Engineer: What surface does the binder cover? The target is a coil containing protein from unclassified Caudoviricetes, possibly one domain of it: MKLSNETLTLITRIQNLCIEISQTTEHDAFFHYSGQVDSIDVGVCNGGFAVLDDGLSNEIKILSLTSADDENQDTFKQCIVELEGYLVK

The starting minibinder has 64 residues: MSAEEIERILRSFKSGDVVVEEAIVKADPDGNPTEIRVRVVGKRKEDLQRALGEVAELVRRLLQ

A model of the two together, with the target as the first chain:
Amino acid sequence: MKLSNETLTLITRIQNLCIEISQTTEHDAFFHYSGQVDSIDVGVCNGGFAVLDDGLSNEIKILSLTSADDENQDTFKQCIVELEGYLVK
Amino acid sequence: MSAEEIERILRSFKSGDVVVEEAIVKADPDGNPTEIRVRVVGKRKEDLQRALGEVAELVRRLLQ
């Protein structure tokens, strides 16, 4: 299904946030689009302090682009909020 | 493949000392995955970066 302009704008924002996080914080963020499975991978490798003595924790989120456009937008908006959190101390 | 099967496979993922702490798969009403979240824990940043790449590749294969 063809993505709406609104959804494309959200994805662009996510990619820009990944770049900004990587350039301005100790974290390394990444963004990868796969047309084969029509999904994006968004992840943050925390370079932060080891507050937990058990080790470092990293997270990846894979977002499908094949779902209904309304459902995709909410998921992408939540992803944006989470990424913006890495820019606020 | 069902969201439950994907989640089970991801929860059992290991790569060296890196293990999955949390795996959540969300699906639409038809059962198709819409969001997959995986959190991994390890001791070295390099190992975590490698493991995240391996998880991403595994997810892409499971979604095919």

Analyst: It covers the edge of a beta sheet and the adjoining face. The binder's second strand pairs with target residues L56 to S64, while its second helix lies across the sheet. All structures and outcomes here come from calculation, with no affinity measured.

Engineer: Each step modifies the best design so far, the parent. What does the substitution K26L do?

Analyst: It underperforms badly in silico. Binder K26, on the first strand, only grazes target Q78, so its contacts don't explain why the variant has no reliable placement.

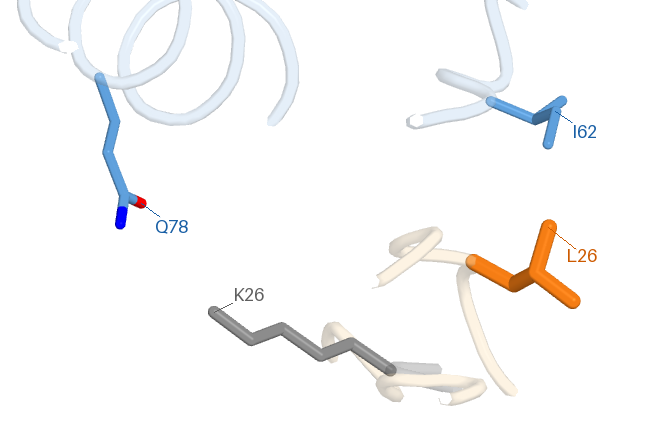
K26L overlaid on the parent's pose, with the old side chain gray, the new orange, and target I62 and Q78 blue. Only one of the repeated predictions is pictured each time, with dashes for its possible hydrogen bonds; the text counts only contacts that most of the models share.

Engineer: And V40H, on the pairing strand?

Analyst: It is predicted to be tolerated, without displacing the parent. Histidine keeps the backbone bond to target N58 and trades valine's packing there for a hydrogen bond. Lost helix contacts with target D28, C45 and H32 may offset that.

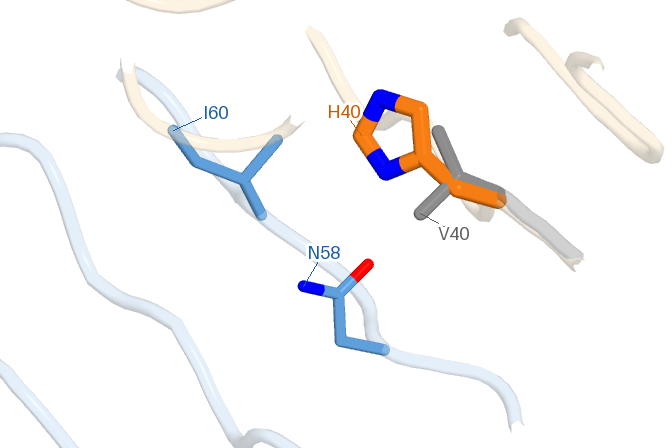
V40H beside target N58 and I60.

Engineer: What about G42Y, at that strand's end?

Analyst: The calculation disfavors it. Tyrosine retains the backbone bond to target L56, lies against L56 through N58 and hydrogen-bonds to N58. However, binder V38, V40 and L48 lose packing, suggesting that the ring disturbs the surrounding fit.

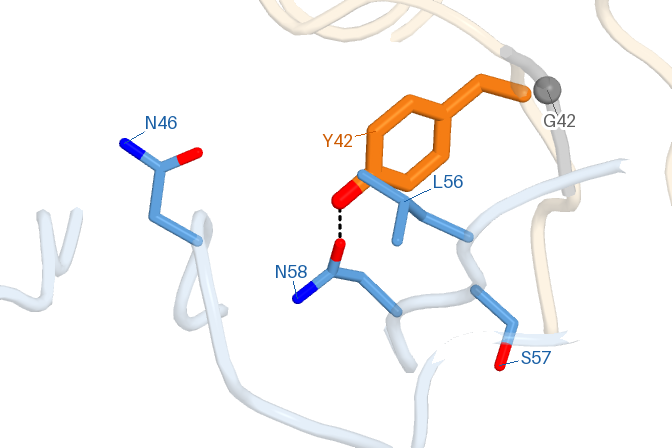
G42Y with target N46, L56, S57 and N58.

Engineer: Next door, V41I?

Analyst: It is about neutral in silico, so the parent stays. The longer side chain touches target D54 instead of S57, apparently an even exchange.

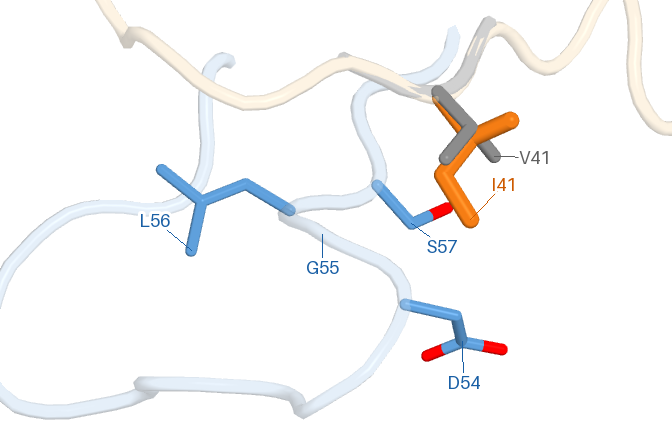
V41I with target D54 through S57.

Engineer: How does E35W fare, earlier in the strand?

Analyst: It greatly outperforms the parent in silico and is carried forward. Tryptophan gives up the salt bridge to target K61 but still rests against L63 and T75. Binder K45 and L48 now reach target F49, and binder R37 no longer sits near the like charge of target K61. The benefit may lie in these wider adjustments.

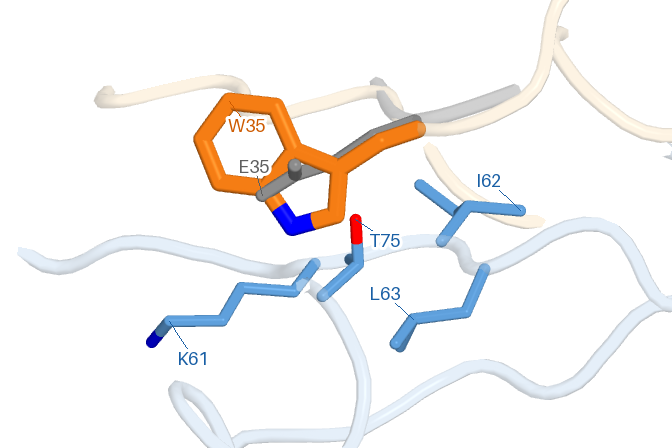
E35W with target K61, I62, L63 and T75.

Engineer: What about T34F, Q49R, A56F and L63M together?

Analyst: The set is predicted to be advantageous and becomes the parent. On the helix, F56 spreads over target F30, D41 through G43, I60 and I62, a largely nonpolar patch that alanine hardly reaches. Binder R49 adds a salt bridge to target D28 and hydrogen bonds to the E26 and N46 backbones. Binder position 63 switches from target V37 to L65, while binder F34 loses threonine's backbone bond to target S64. No substitution can be credited alone.

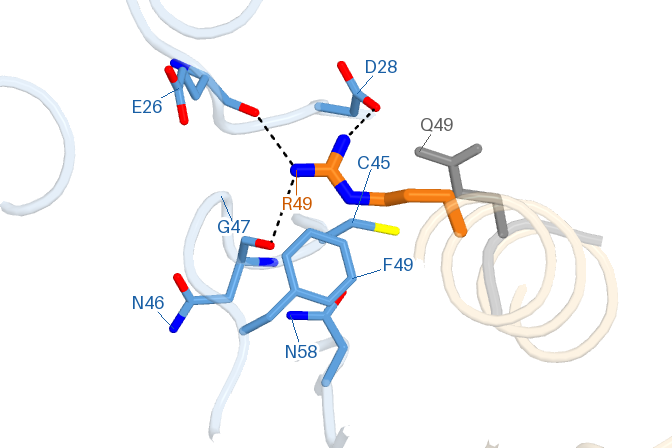
Q49R with target residues including E26, D28, N46 and F49.

Engineer: Then R39Y, G53T, F56Y and R60T?

Analyst: They are strongly disfavored by the calculation, which finds no dependable complex. Threonine removes binder R60's salt bridge to target D41, and tyrosine brings a hydroxyl into binder F56's snug site. Either could hurt, as could the changes facing target E59 and F30.

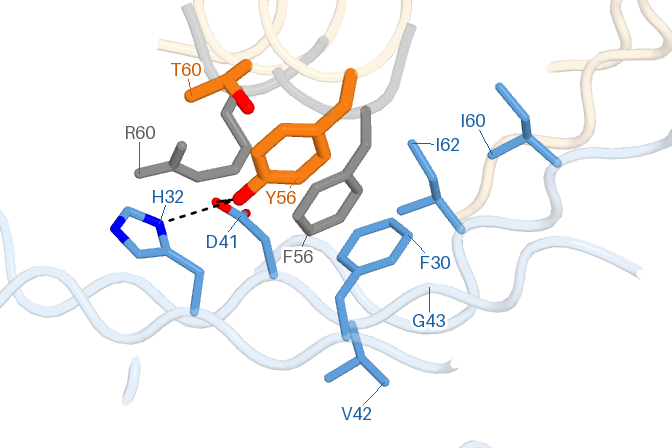
F56Y and R60T with target residues including F30, H32 and D41.

Engineer: And F34W, R44E, K45F and R49E?

Analyst: This step is predicted to be very damaging. Binder W34 gains a backbone bond to target L65, and binder F45 still meets target F49. But binder E49 loses arginine's contacts, including target D28. Added negative charge near that aspartate plausibly contributes.

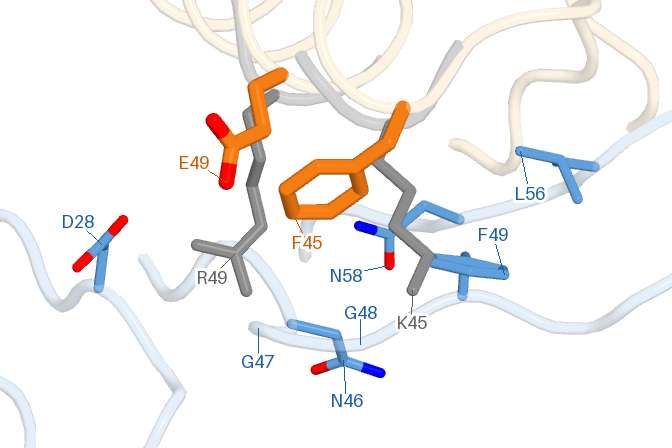
R49E and K45F with target residues including D28, N46 and F49.

Engineer: What happens with W35K, V38S, G42Q and L52V?

Analyst: They underperform severely in silico, leaving the binder's position uncertain. Lysine puts a positive charge near target K61, and valine shortens the helix side chain resting on target C45 and N58 through I60. Both are possible causes, neither isolated.

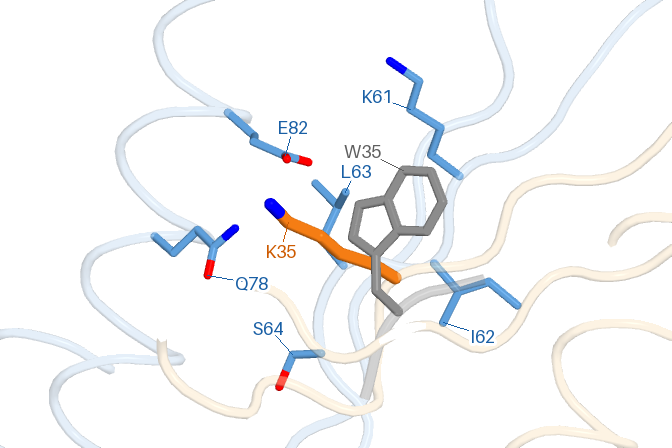
W35K overlaid on the parent's pose, near target K61, L63 and E82.

Engineer: How about F34I, G42M, K43W and L52N?

Analyst: The calculation heavily disfavors them. The binder shifts, I34 pairs with target S64, and binder M42 and W43 lean on the target's D54 to L56 stretch. Binder N52 touches target F30 and hydrogen-bonds to N58, but loses leucine's packing on C45 and I60, which may outweigh the additions.

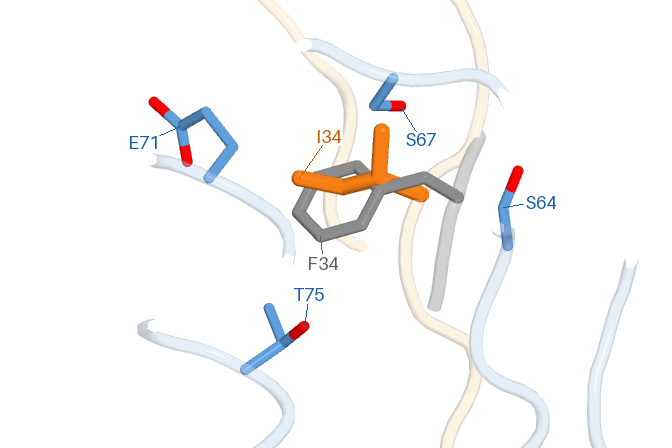
F34I with target S64, S67, E71 and T75, the parent overlaid on the new pose.

Engineer: Suppose F34T, W35E, F56A and M63L restore the starting residues?

Analyst: That underperforms by a wide margin in silico. The bond to target S64 and the salt bridge to K61 return, but alanine vacates the patch around target F30, and binder L63 has no lasting contact. Binder R49 alone evidently cannot sustain the earlier gains.

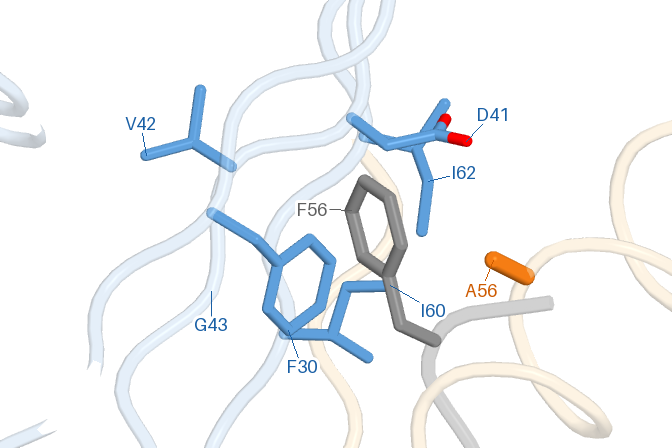
F56A with target F30, D41 through G43, I60 and I62.

Engineer: And E21D, W35E, K45E and F56A?

Analyst: These are predicted to be highly damaging, and no credible arrangement emerges. Binder F56's ring is again removed, while glutamate replaces the lysine lying on target F49. Their separate costs are unknown.

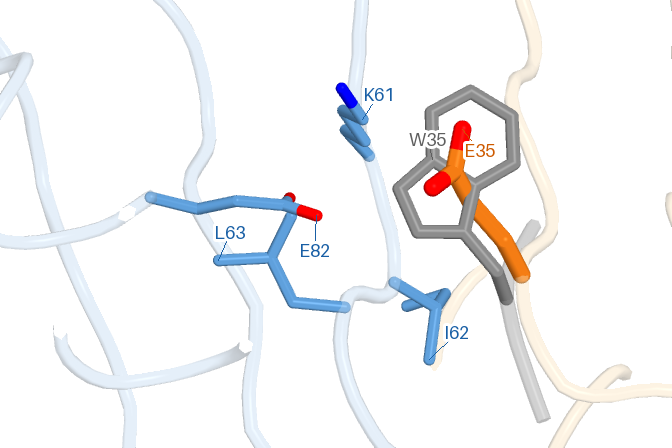
W35E with target K61, I62, L63 and E82.

Engineer: What of P33V, L48V, L52W and V59F?

Analyst: The variant falls far below the parent in silico and cannot be placed reliably. Binder L48, L52 and V59 all sit against the target's edge strand, so resizing them together probably spoils the helix's fit.

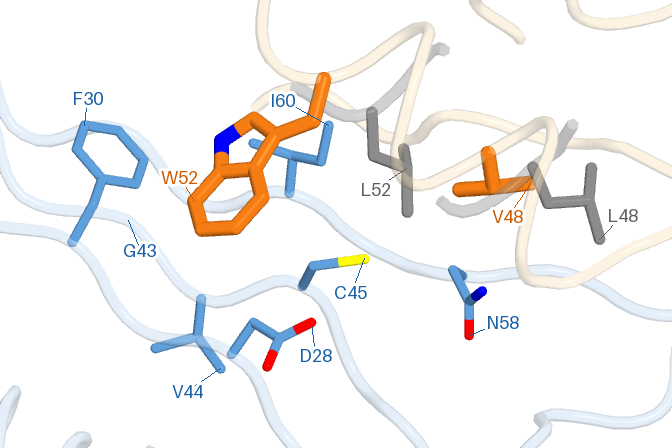
L52W and L48V with target residues including F30, C45, N58 and I60.

Engineer: Now W35Y, V41Y, L48Q and L52Q?

Analyst: They are sharply disfavored by the calculation. Both tyrosines find packing, but the glutamines cover less than the leucines. Binder Q48 hydrogen-bonds to target L56's backbone yet leaves F49, and binder Q52 retains only target I60. This suggests that these helix positions suit nonpolar side chains.

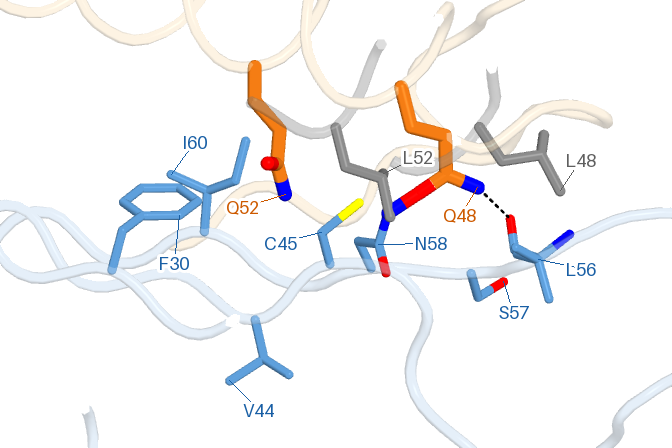
L48Q and L52Q with target residues including C45, L56 and I60.

Engineer: What does F34Y do alone?

Analyst: It is predicted to be tolerated, and the parent is kept. Either ring only skims target I62 through L65, so the hydroxyl seems to have little to alter.

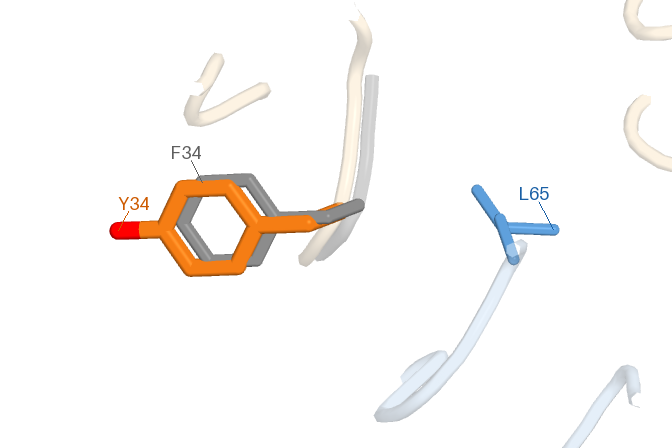
F34Y beside target L65.

Engineer: And L48W alone?

Analyst: Severe damage is predicted, with no trustworthy binding geometry. Leucine nestles among target F49, L56, S57 and N58, where tryptophan is probably too large.

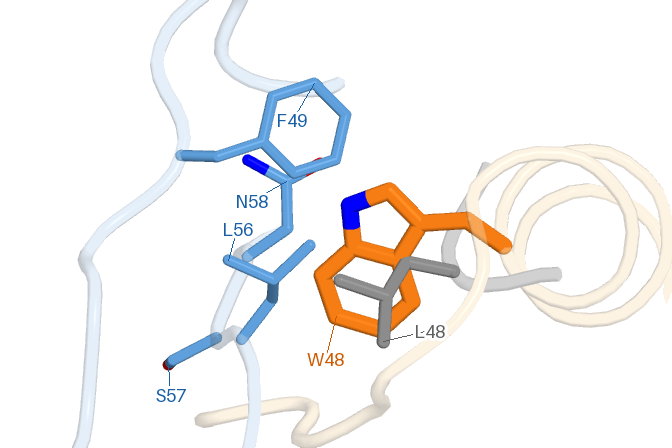
L48W overlaid on the parent's pose, with target F49 and L56 through N58.

Engineer: How do E21D, V40P, K45E and R49Q fare?

Analyst: They underperform drastically in silico, yielding no convincing complex. Proline lacks the amide hydrogen used in strand pairing, here opposite target N58, and glutamine cannot keep the salt bridge to target D28. Both are plausible contributors.

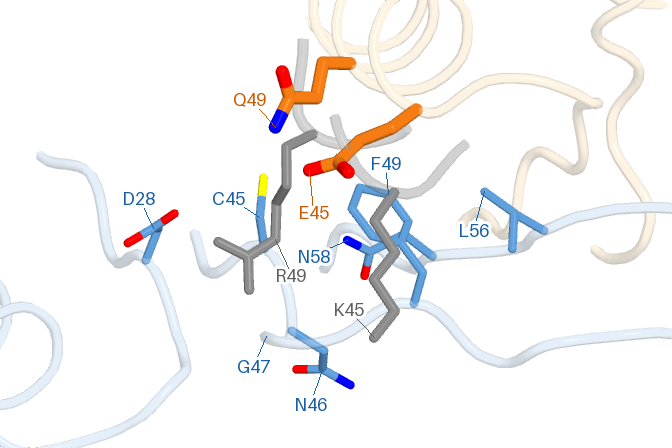
R49Q and K45E with target residues including D28, N46 and F49.

Engineer: What about K26R, P33V, W35E and R39K?

Analyst: The calculation strongly favors this set, and it becomes the parent. Binder V33 settles against target L65, which proline only brushes, and binder N32 gains hydrogen bonds to target T66. Binder E35 and K39 make only glancing contact, losing their predecessors' packing, and R26 stays out of steady contact. Removing proline may let the pairing extend, though that is not isolated. P33V and W35E also occur in disfavored sets, so context appears to matter.

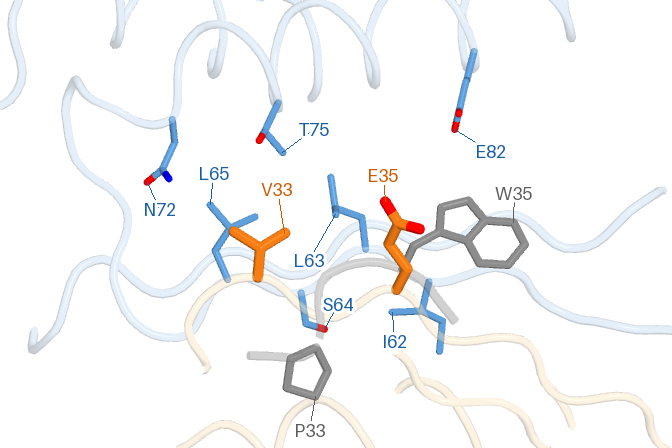
W35E and P33V with target residues including I62 through L65.

Engineer: Which design comes out best overall?

Analyst: That one, which far outperforms the start in silico and has a confidently predicted interface: MSAEEIERILRSFKSGDVVVEEAIVRADPDGNVFEIRVKVVGKRKEDLRRALGEVFELVRRLMQ

It carries K26R, P33V, T34F, R39K, Q49R, A56F and L63M, with position 35 back to glutamate.

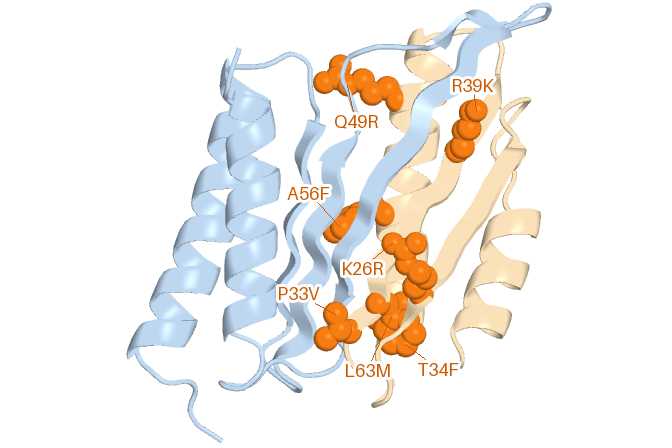
The final complex, target pale blue and binder pale orange, with side chains that differ from the start as orange spheres.

Engineer: So what does this target want from a binder?

Analyst: The predictions favor a long paired strand, with the backbones of binder positions 32, 34, 36, 38, 40 and 42 bonding along target T66 to L56. Some side-chain variation is tolerated at binder 34, 40 and 41, and tryptophan at 35 is dispensable in the final context.

On the binder helix, they favor leucine at 48 against target F49 and L56, leucine at 52 against target C45 and I60, and phenylalanine at 56 over target F30 and I62. Binder arginines at 49 and 60 suit target D28 and D41.

They disfavor tryptophan at binder 48, tyrosine at 42 and, for unclear reasons, leucine at 26. On the less certain evidence of combined substitutions, they also argue against proline within the pairing strand, polar replacements for those helix leucines, alanine at 56, and negative charge facing target D28.